# Nanobody variants against a RelE/ParE family toxin

The target is a type II toxin-antitoxin system RelE/ParE family toxin from an unclassified Asticcacaulis.

Target sequence: MTAKLLAQARADMRQAFNFIRAENPQAADNLITAIQKSISLIETKPFIGRFDPEDNTREWSIPRWPYVIVYRVRGENIDVLRVWHTRRDRFSDN

Starting nanobody, numbered sequentially along the chain: QVQLQESGGGSVQAGGSLKLSCAASGRTSSIFSMGWFRQAPGQDREFVATINWFDDTYYADSVKGRFTISRDNAKNTGYLQMNSLKPEDTAVYYCAAGEKPGYFSVSSVDYWGQGTQVTVSS

This is the structural model for those sequences.
Amino acid sequence: MTAKLLAQARADMRQAFNFIRAENPQAADNLITAIQKSISLIETKPFIGRFDPEDNTREWSIPRWPYVIVYRVRGENIDVLRVWHTRRDRFSDN
Amino acid sequence: QVQLQESGGGSVQAGGSLKLSCAASGRTSSIFSMGWFRQAPGQDREFVATINWFDDTYYADSVKGRFTISRDNAKNTGYLQMNSLKPEDTAVYYCAAGEKPGYFSVSSVDYWGQGTQVTVSS
Repeated sequence: MTAKLLAQARADMRQAFNFIRAENPQAADNLITAIQKSISLIETKPFIGRFDPEDNTREWSIPRWPYVIVYRVRGENIDVLRVWHTRRDRFSDN
Repeated sequence: QVQLQESGGGSVQAGGSLKLSCAASGRTSSIFSMGWFRQAPGQDREFVATINWFDDTYYADSVKGRFTISRDNAKNTGYLQMNSLKPEDTAVYYCAAGEKPGYFSVSSVDYWGQGTQVTVSS
């Protein structure tokens, strides 16, 4: 399967990269590498993420990082919807 | 190790269009940024356009509004759509790729293609 990064997921990643890069450029690079590795895993094991039946989405927690990938499986395609920080980005949903 | 192969070059009259392609092969999962550079005879290689992993694009002033960079990650291929071509666009065009996700520059290029000739006749 092939994953597509939707516009909001790309914006989420850009924001996370730039936020971390201000203090630690190497950590920012490492996060992006970890996100790409998790996307590659999802492409080979699309159903590995925790299913949310209300939104028809799946969540994958990125190992050793406080970020989750929110994605949807649609036939042979995967839409990556969001890359959320587990503490910061979710505050606005309260 | 990544190999880059350009295609789509050729000759066109001024005002015409060409679309260049750059196919990446090898360990393409290490590629975060792609770009295009060009070199006219007797000149230094100059930056044309880049696209990073976030799909941010950046263009040299001389090509803004006329050239569009894009890529298809499923095909490991980058593209340069060149419209409203001018004789001064005549050059060898090189595909470039980088292993860092940030902004792309000559110093950040990790892989170069072999080049494809673009000739624009007046």

Every structure and binding outcome here is a computed prediction rather than a measurement.

## E to P at position 99 and S to G at position 105

The variant with these two CDR3 mutations is predicted to bind more weakly than the starting design. Neither molecule settles into a credible position on the target, so there are no contacts to explain the difference. The starting design remains the running best.

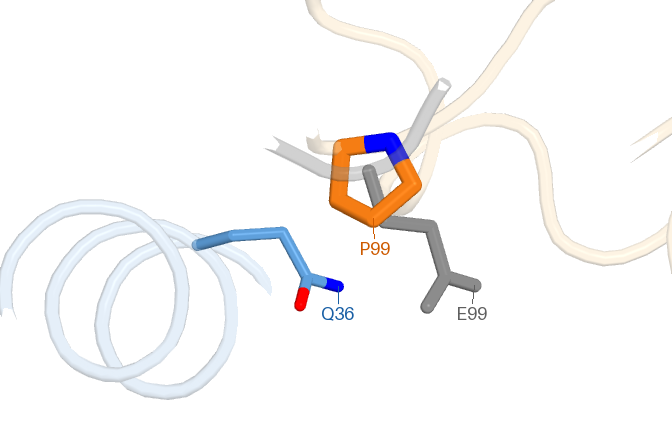
E to P at position 99 near target Q36, with the old binder laid onto the new pose; close-ups show old side chains in gray, new ones in orange and target residues in blue. Only one of the repeated predictions is pictured each time, with dashes for its possible hydrogen bonds; the discussion ignores those that don't recur across predictions.

## E to R at position 99 and S to T at position 108

For this binder, these two CDR3 mutations are predicted to help binding. A defined complex now emerges, in which the backbone of binder R99 hydrogen-bonds to Q36 on a target helix, while T108 makes no consistent contact. Since the bond uses the main chain, any benefit of the charge reversal may be indirect, and we cannot separate the two mutations. Both enter the running best.

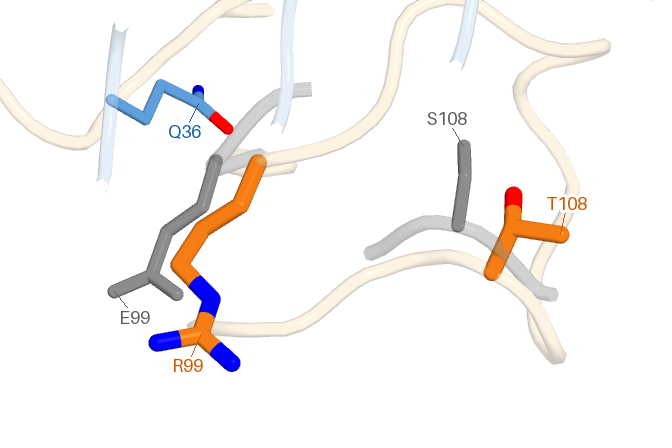
E to R at position 99 and S to T at position 108, with target Q36 and the old binder laid onto the new pose.

## W to I at position 53

There is reason to expect that this CDR2 mutation makes binding neither stronger nor weaker. Binder W53 lies against target L5, M13, I32, I35 and Q36, a mostly hydrophobic surface formed by a strand and helices. The smaller I53 gives up that packing but makes a backbone hydrogen bond to target R10, so loss and gain may roughly cancel. The running best keeps W53.

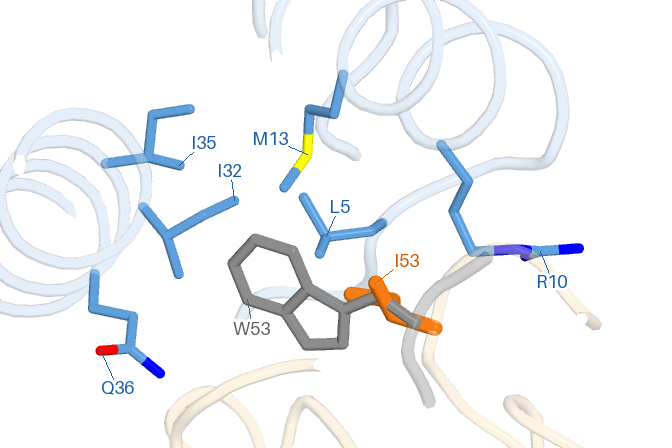
W to I at position 53, with target L5, R10, M13, I32, I35 and Q36.

## F to H at position 32 and P to D at position 101

This variant is expected to bind far more weakly than the running best. Binder F32 in CDR1 rests against target I32, and binder P101 in CDR3 touches that same residue along with target F17 and D29. After the mutations, the model finds no reliable placement. Both put polar groups against a largely nonpolar patch, and D101 could also be repelled by target D29, but either might be responsible. Neither is kept.

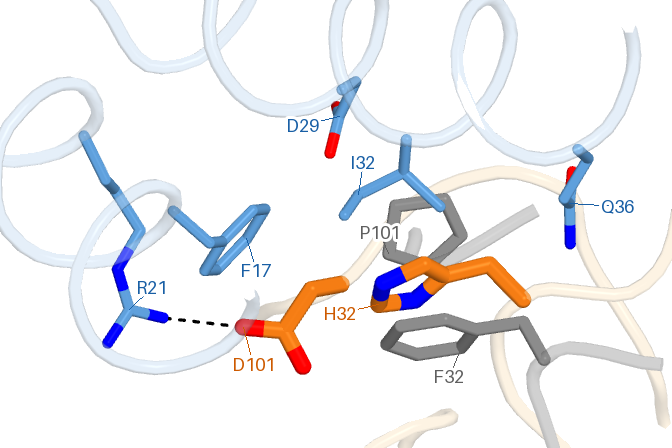
F to H at position 32 and P to D at position 101, with target F17, R21, D29, I32 and Q36.

## W to L at position 53

In the model, this CDR2 mutation helps binding. Binder L53 retains the tryptophan's contacts with target L5 and M13, releases I32, I35 and Q36, and now leans against R10. Isoleucine is the same size and gave no predicted gain, which suggests that shape matters: leucine branches farther from the backbone and may reach L5 and M13 more comfortably. L53 joins the running best.

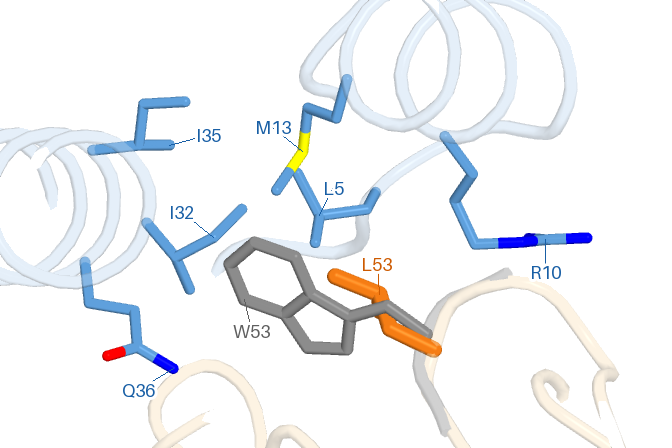
W to L at position 53, with target L5, R10, M13, I32, I35 and Q36.

## F to G at position 32

We can expect this CDR1 mutation to make binding much weaker. Glycine removes the ring that covers target I32, and the binder no longer docks convincingly. With nothing else changed, this shows how much the modelled complex depends on binder F32, probably for hydrophobic burial and perhaps for holding the loop in shape. F32 stays.

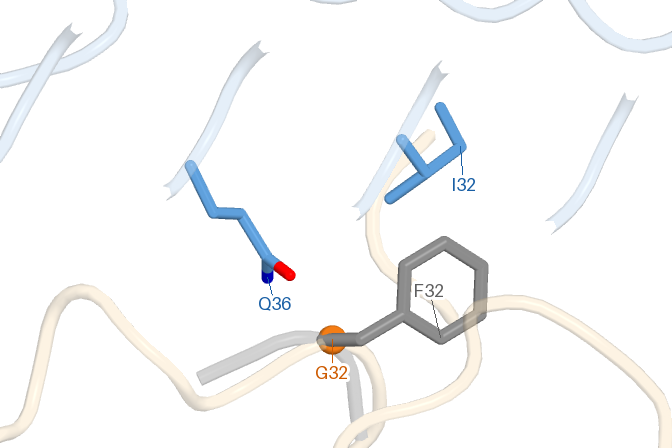
F to G at position 32, with target I32 and Q36.

## T to V at position 28

This CDR1 variant is predicted to bind on par with the running best. Valine swaps threonine's hydroxyl for a methyl group at nearly the same size, and neither residue has a lasting contact with the target. The running best keeps T28.

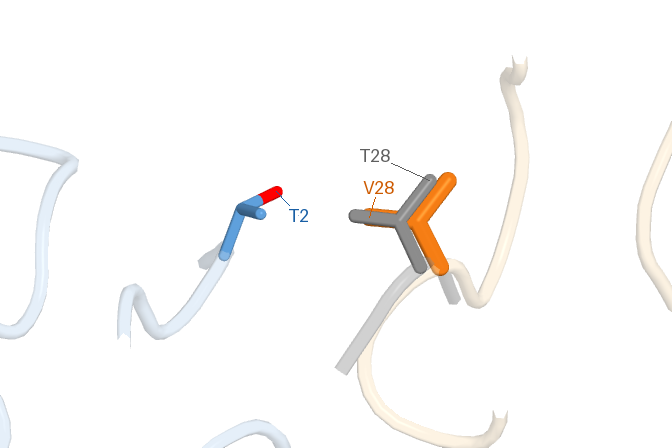
T to V at position 28, with target T2.

## I to V at position 31 and F to Y at position 32

Together, these CDR1 mutations are predicted to hinder binding. Locally little changes: binder V31 grazes target Q36 as I31 did, and Y32 still covers target I32. The losses come elsewhere, as binder L53 parts from target L5 and R10, and binder P101 from target F17. The added hydroxyl or the shortened neighbour may disturb how the other loops sit. Both mutations are dropped.

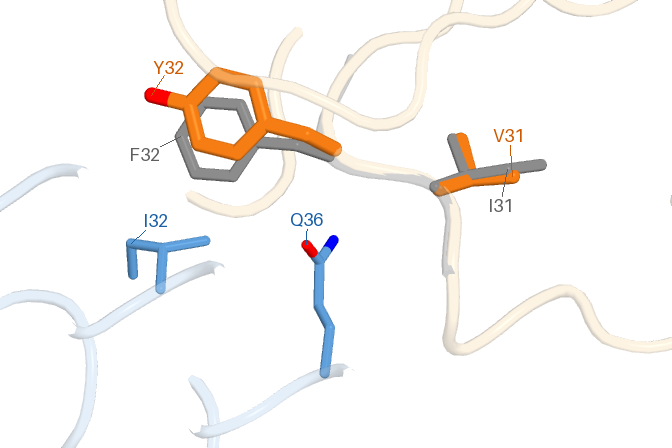
I to V at position 31 and F to Y at position 32, with target I32 and Q36.

## M to T at position 34, Y to R at position 103 and S to T at position 105

There is reason to expect that these mutations make binding stronger. Yet position 34 in CDR1 and positions 103 and 105 in CDR3 have no persistent contact with the target before or after, so the contacts do not explain the gain. An effect on loop conformation is conceivable, though no single mutation can be credited. All three pass into the running best.

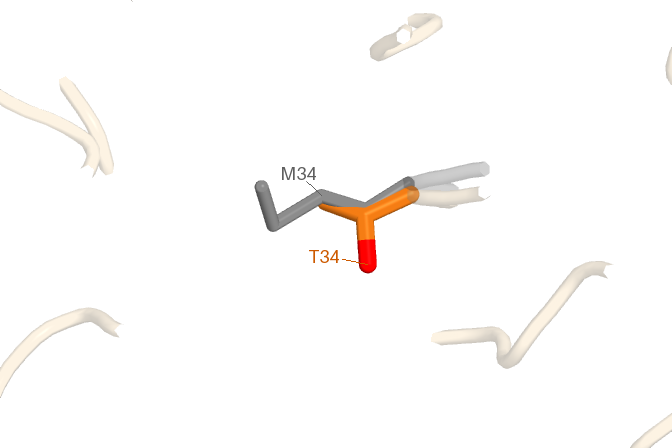
M to T at position 34, with no target residue close enough to be drawn.

## R to A at position 27, I to A at position 31 and D to E at position 56

This variant is expected to bind more weakly than the running best. In CDR1, binder R27 hydrogen-bonds to target S40 and forms a salt bridge with E43, whereas A27 only brushes E43. Binder A31 trades a glancing contact with target Q36 for a backbone hydrogen bond to it and packing against L5. In CDR2, the salt bridge from binder D56 to target R14 gives way to simple packing by the longer E56.

The whole binder also shifts. Its T28 now meets target I39 and makes a backbone hydrogen bond to E43, and its S30 bonds to the backbone of target A3. Meanwhile binder S29 loses its hydrogen bond to target E43, S30 its backbone bond to Q36, and F32 its contact with target I32. The new contacts apparently fail to make up for the old, although so broad a rearrangement cannot be assigned to one mutation. None is kept.

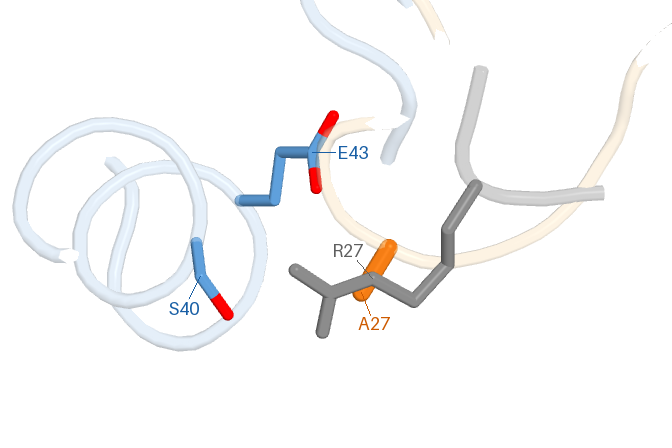
R to A at position 27, with target S40 and E43.

## L to R at position 53 and F to N at position 54

For this binder, these CDR2 mutations are predicted to hinder binding severely. In the running best, L53 contacts target L5, R10 and M13, while F54 lies along a target helix against M13, R14 and F17, its backbone hydrogen-bonded to R14. The variant has no dependable binding geometry. It plausibly suffers both from losing nonpolar surface and from bringing a positive charge near target R10. L53 and F54 stay.

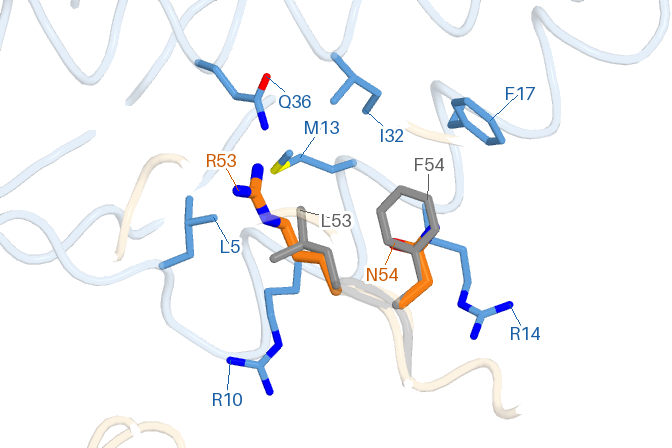
L to R at position 53 and F to N at position 54, laid onto the earlier design's pose, with target L5, R10, M13, R14, F17, I32 and Q36.

## F to Y at position 54 and P to D at position 101

We can expect this pair to make binding much weaker. Binder F54 and P101 both touch target F17, from CDR2 and CDR3 respectively, and with both replaced the model cannot place the binder with any assurance. A hydroxyl and a carboxylate may be costly to bury around that aromatic ring. D101 has again appeared only with another mutation, so its own effect is uncertain. The running best is unchanged.

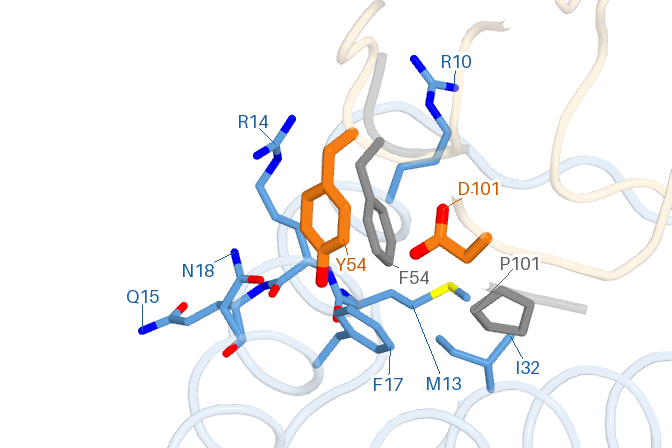
F to Y at position 54 and P to D at position 101, laid onto the earlier design's pose, with target R10, M13, R14, Q15, F17, N18 and I32.

## R to S at position 27 and T to I at position 57

This variant is predicted to bind more strongly than the running best. Binder S27 gives up the arginine's hydrogen bond to target S40 and salt bridge to E43, and position 57 in CDR2 makes no regular contact as either residue. What appears instead is a salt bridge between binder D55 and target R10. Either mutation might let CDR2 settle more favorably. The R27 contacts are evidently dispensable, so their loss alone is unlikely to explain the earlier A27 variant. S27 and I57 join the running best.

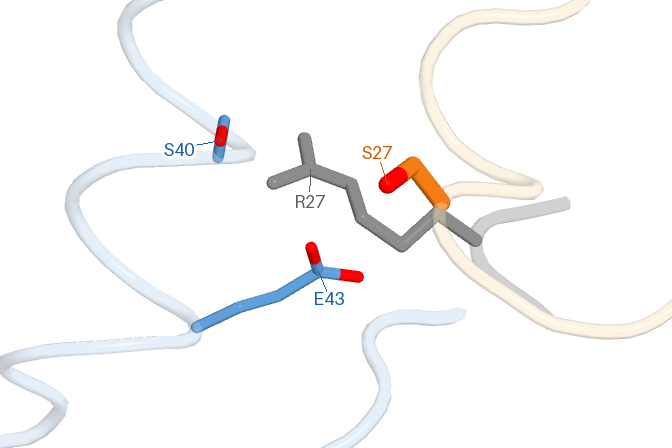
R to S at position 27, with target S40 and E43.

## F to I at position 54 and D to K at position 56

In the model, these CDR2 mutations greatly hinder binding. Binder F54 and D56 both engage target R14, one through packing and a backbone hydrogen bond, the other through a salt bridge. No trustworthy complex survives their replacement. Lysine would face a like charge, and isoleucine, though hydrophobic, may not span target M13 and F17 as the flat ring does. Neither is adopted.

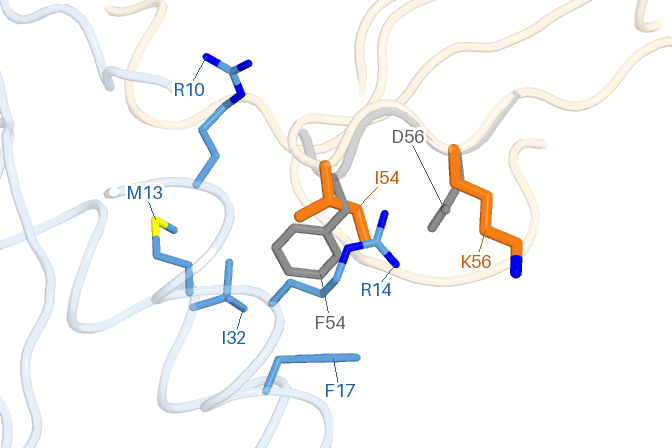
F to I at position 54 and D to K at position 56, laid onto the earlier design's pose, with target R10, M13, R14, F17 and I32.

## D to P at position 55 and D to S at position 56

There is reason to expect that these CDR2 mutations make binding far weaker. Binder D55 and D56 pair with target R10 and R14, one helical turn apart, and without the aspartates the binder finds no well-defined position. Lost charge complementarity is the natural reading, although proline could also distort the loop that presents F54. Both aspartates stay.

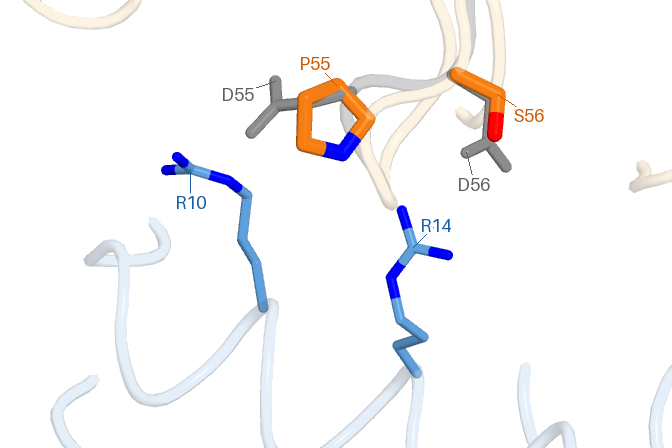
D to P at position 55 and D to S at position 56, laid onto the earlier design's pose, with target R10 and R14.

## F to Y at position 54

This variant is expected to bind far more weakly than the running best. A single added hydroxyl is enough to leave the model without a credible complex. The site that binder F54 occupies against target M13, R14 and F17 seems to lack either room or a hydrogen-bonding partner for it. The earlier pairing of Y54 with D101 therefore says little about position 101. F54 is retained.

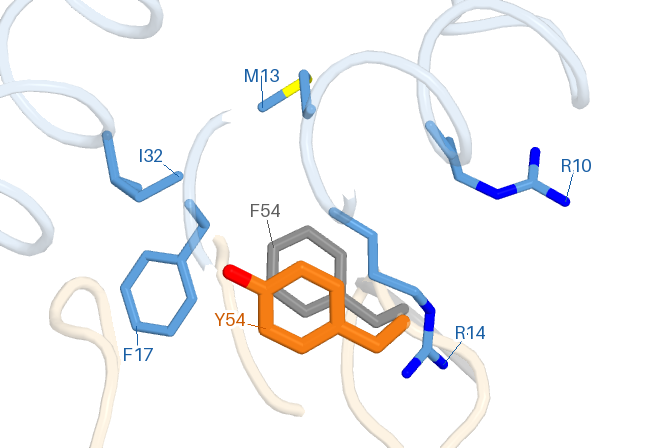
F to Y at position 54, laid onto the earlier design's pose, with target R10, M13, R14, F17 and I32.

## F to E at position 54 and R to Q at position 99

For this binder, these mutations are predicted to hinder binding severely, and the docking again becomes uncertain. Glutamate might seem a partner for target R14, but it cannot replace the ring's nonpolar contact with M13 and F17. Glutamine could in principle keep the backbone bond that binder R99 makes to target Q36. That points toward position 54, though Q99 is not tested alone. Neither is carried forward.

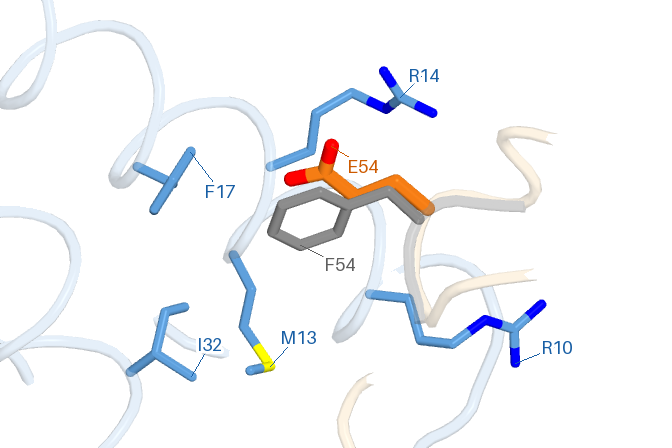
F to E at position 54, laid onto the earlier design's pose, with target R10, M13, R14, F17 and I32.

## The overall best design

The best design carries S27, T34, L53, I57, R99, R103, T105 and T108. It is predicted to bind far better than the starting nanobody, with moderate confidence in the modelled interface.

Final sequence: QVQLQESGGGSVQAGGSLKLSCAASGSTSSIFSTGWFRQAPGQDREFVATINLFDDIYYADSVKGRFTISRDNAKNTGYLQMNSLKPEDTAVYYCAAGRKPGRFTVSTVDYWGQGTQVTVSS

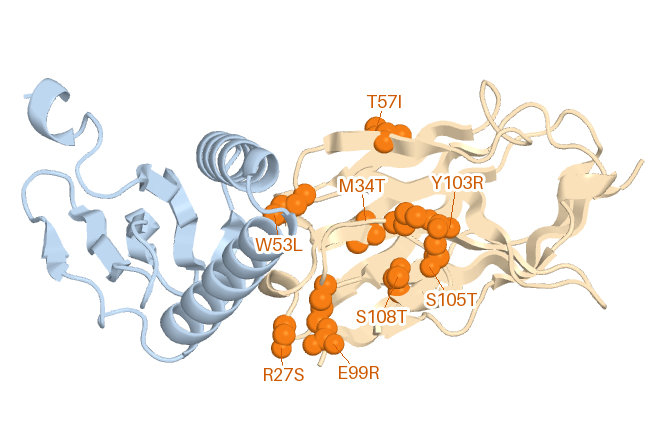
The whole final complex, with the target in pale blue, the binder in pale orange and side chains that differ from the start as orange spheres.

## What this target wants from a binder

The predictions favor close-fitting nonpolar side chains over target L5, M13, F17 and I32. On the binder, that means leucine at 53 and phenylalanine at 32 and 54, with single mutations supporting each choice. Proline at 101 covers the same surface, though its role is never isolated.

Beside this patch, the models favor aspartates at binder positions 55 and 56, facing target R10 and R14. Binder S29 adds a hydrogen bond to target E43, and the backbones of S30 and R99 bond to target Q36. Binder position 27 needs no salt bridge. Framework R71 remains close to the like charge of target R10, a possible liability that no variant tests.

The changes to avoid, on these predictions, are removing the ring at binder position 32 and replacing F54, even with tyrosine. With less certainty, since they come only in combination, the predictions also disfavor polar or charged side chains over the hydrophobic patch, positive charge facing target R10 or R14, and loss of the CDR2 aspartates.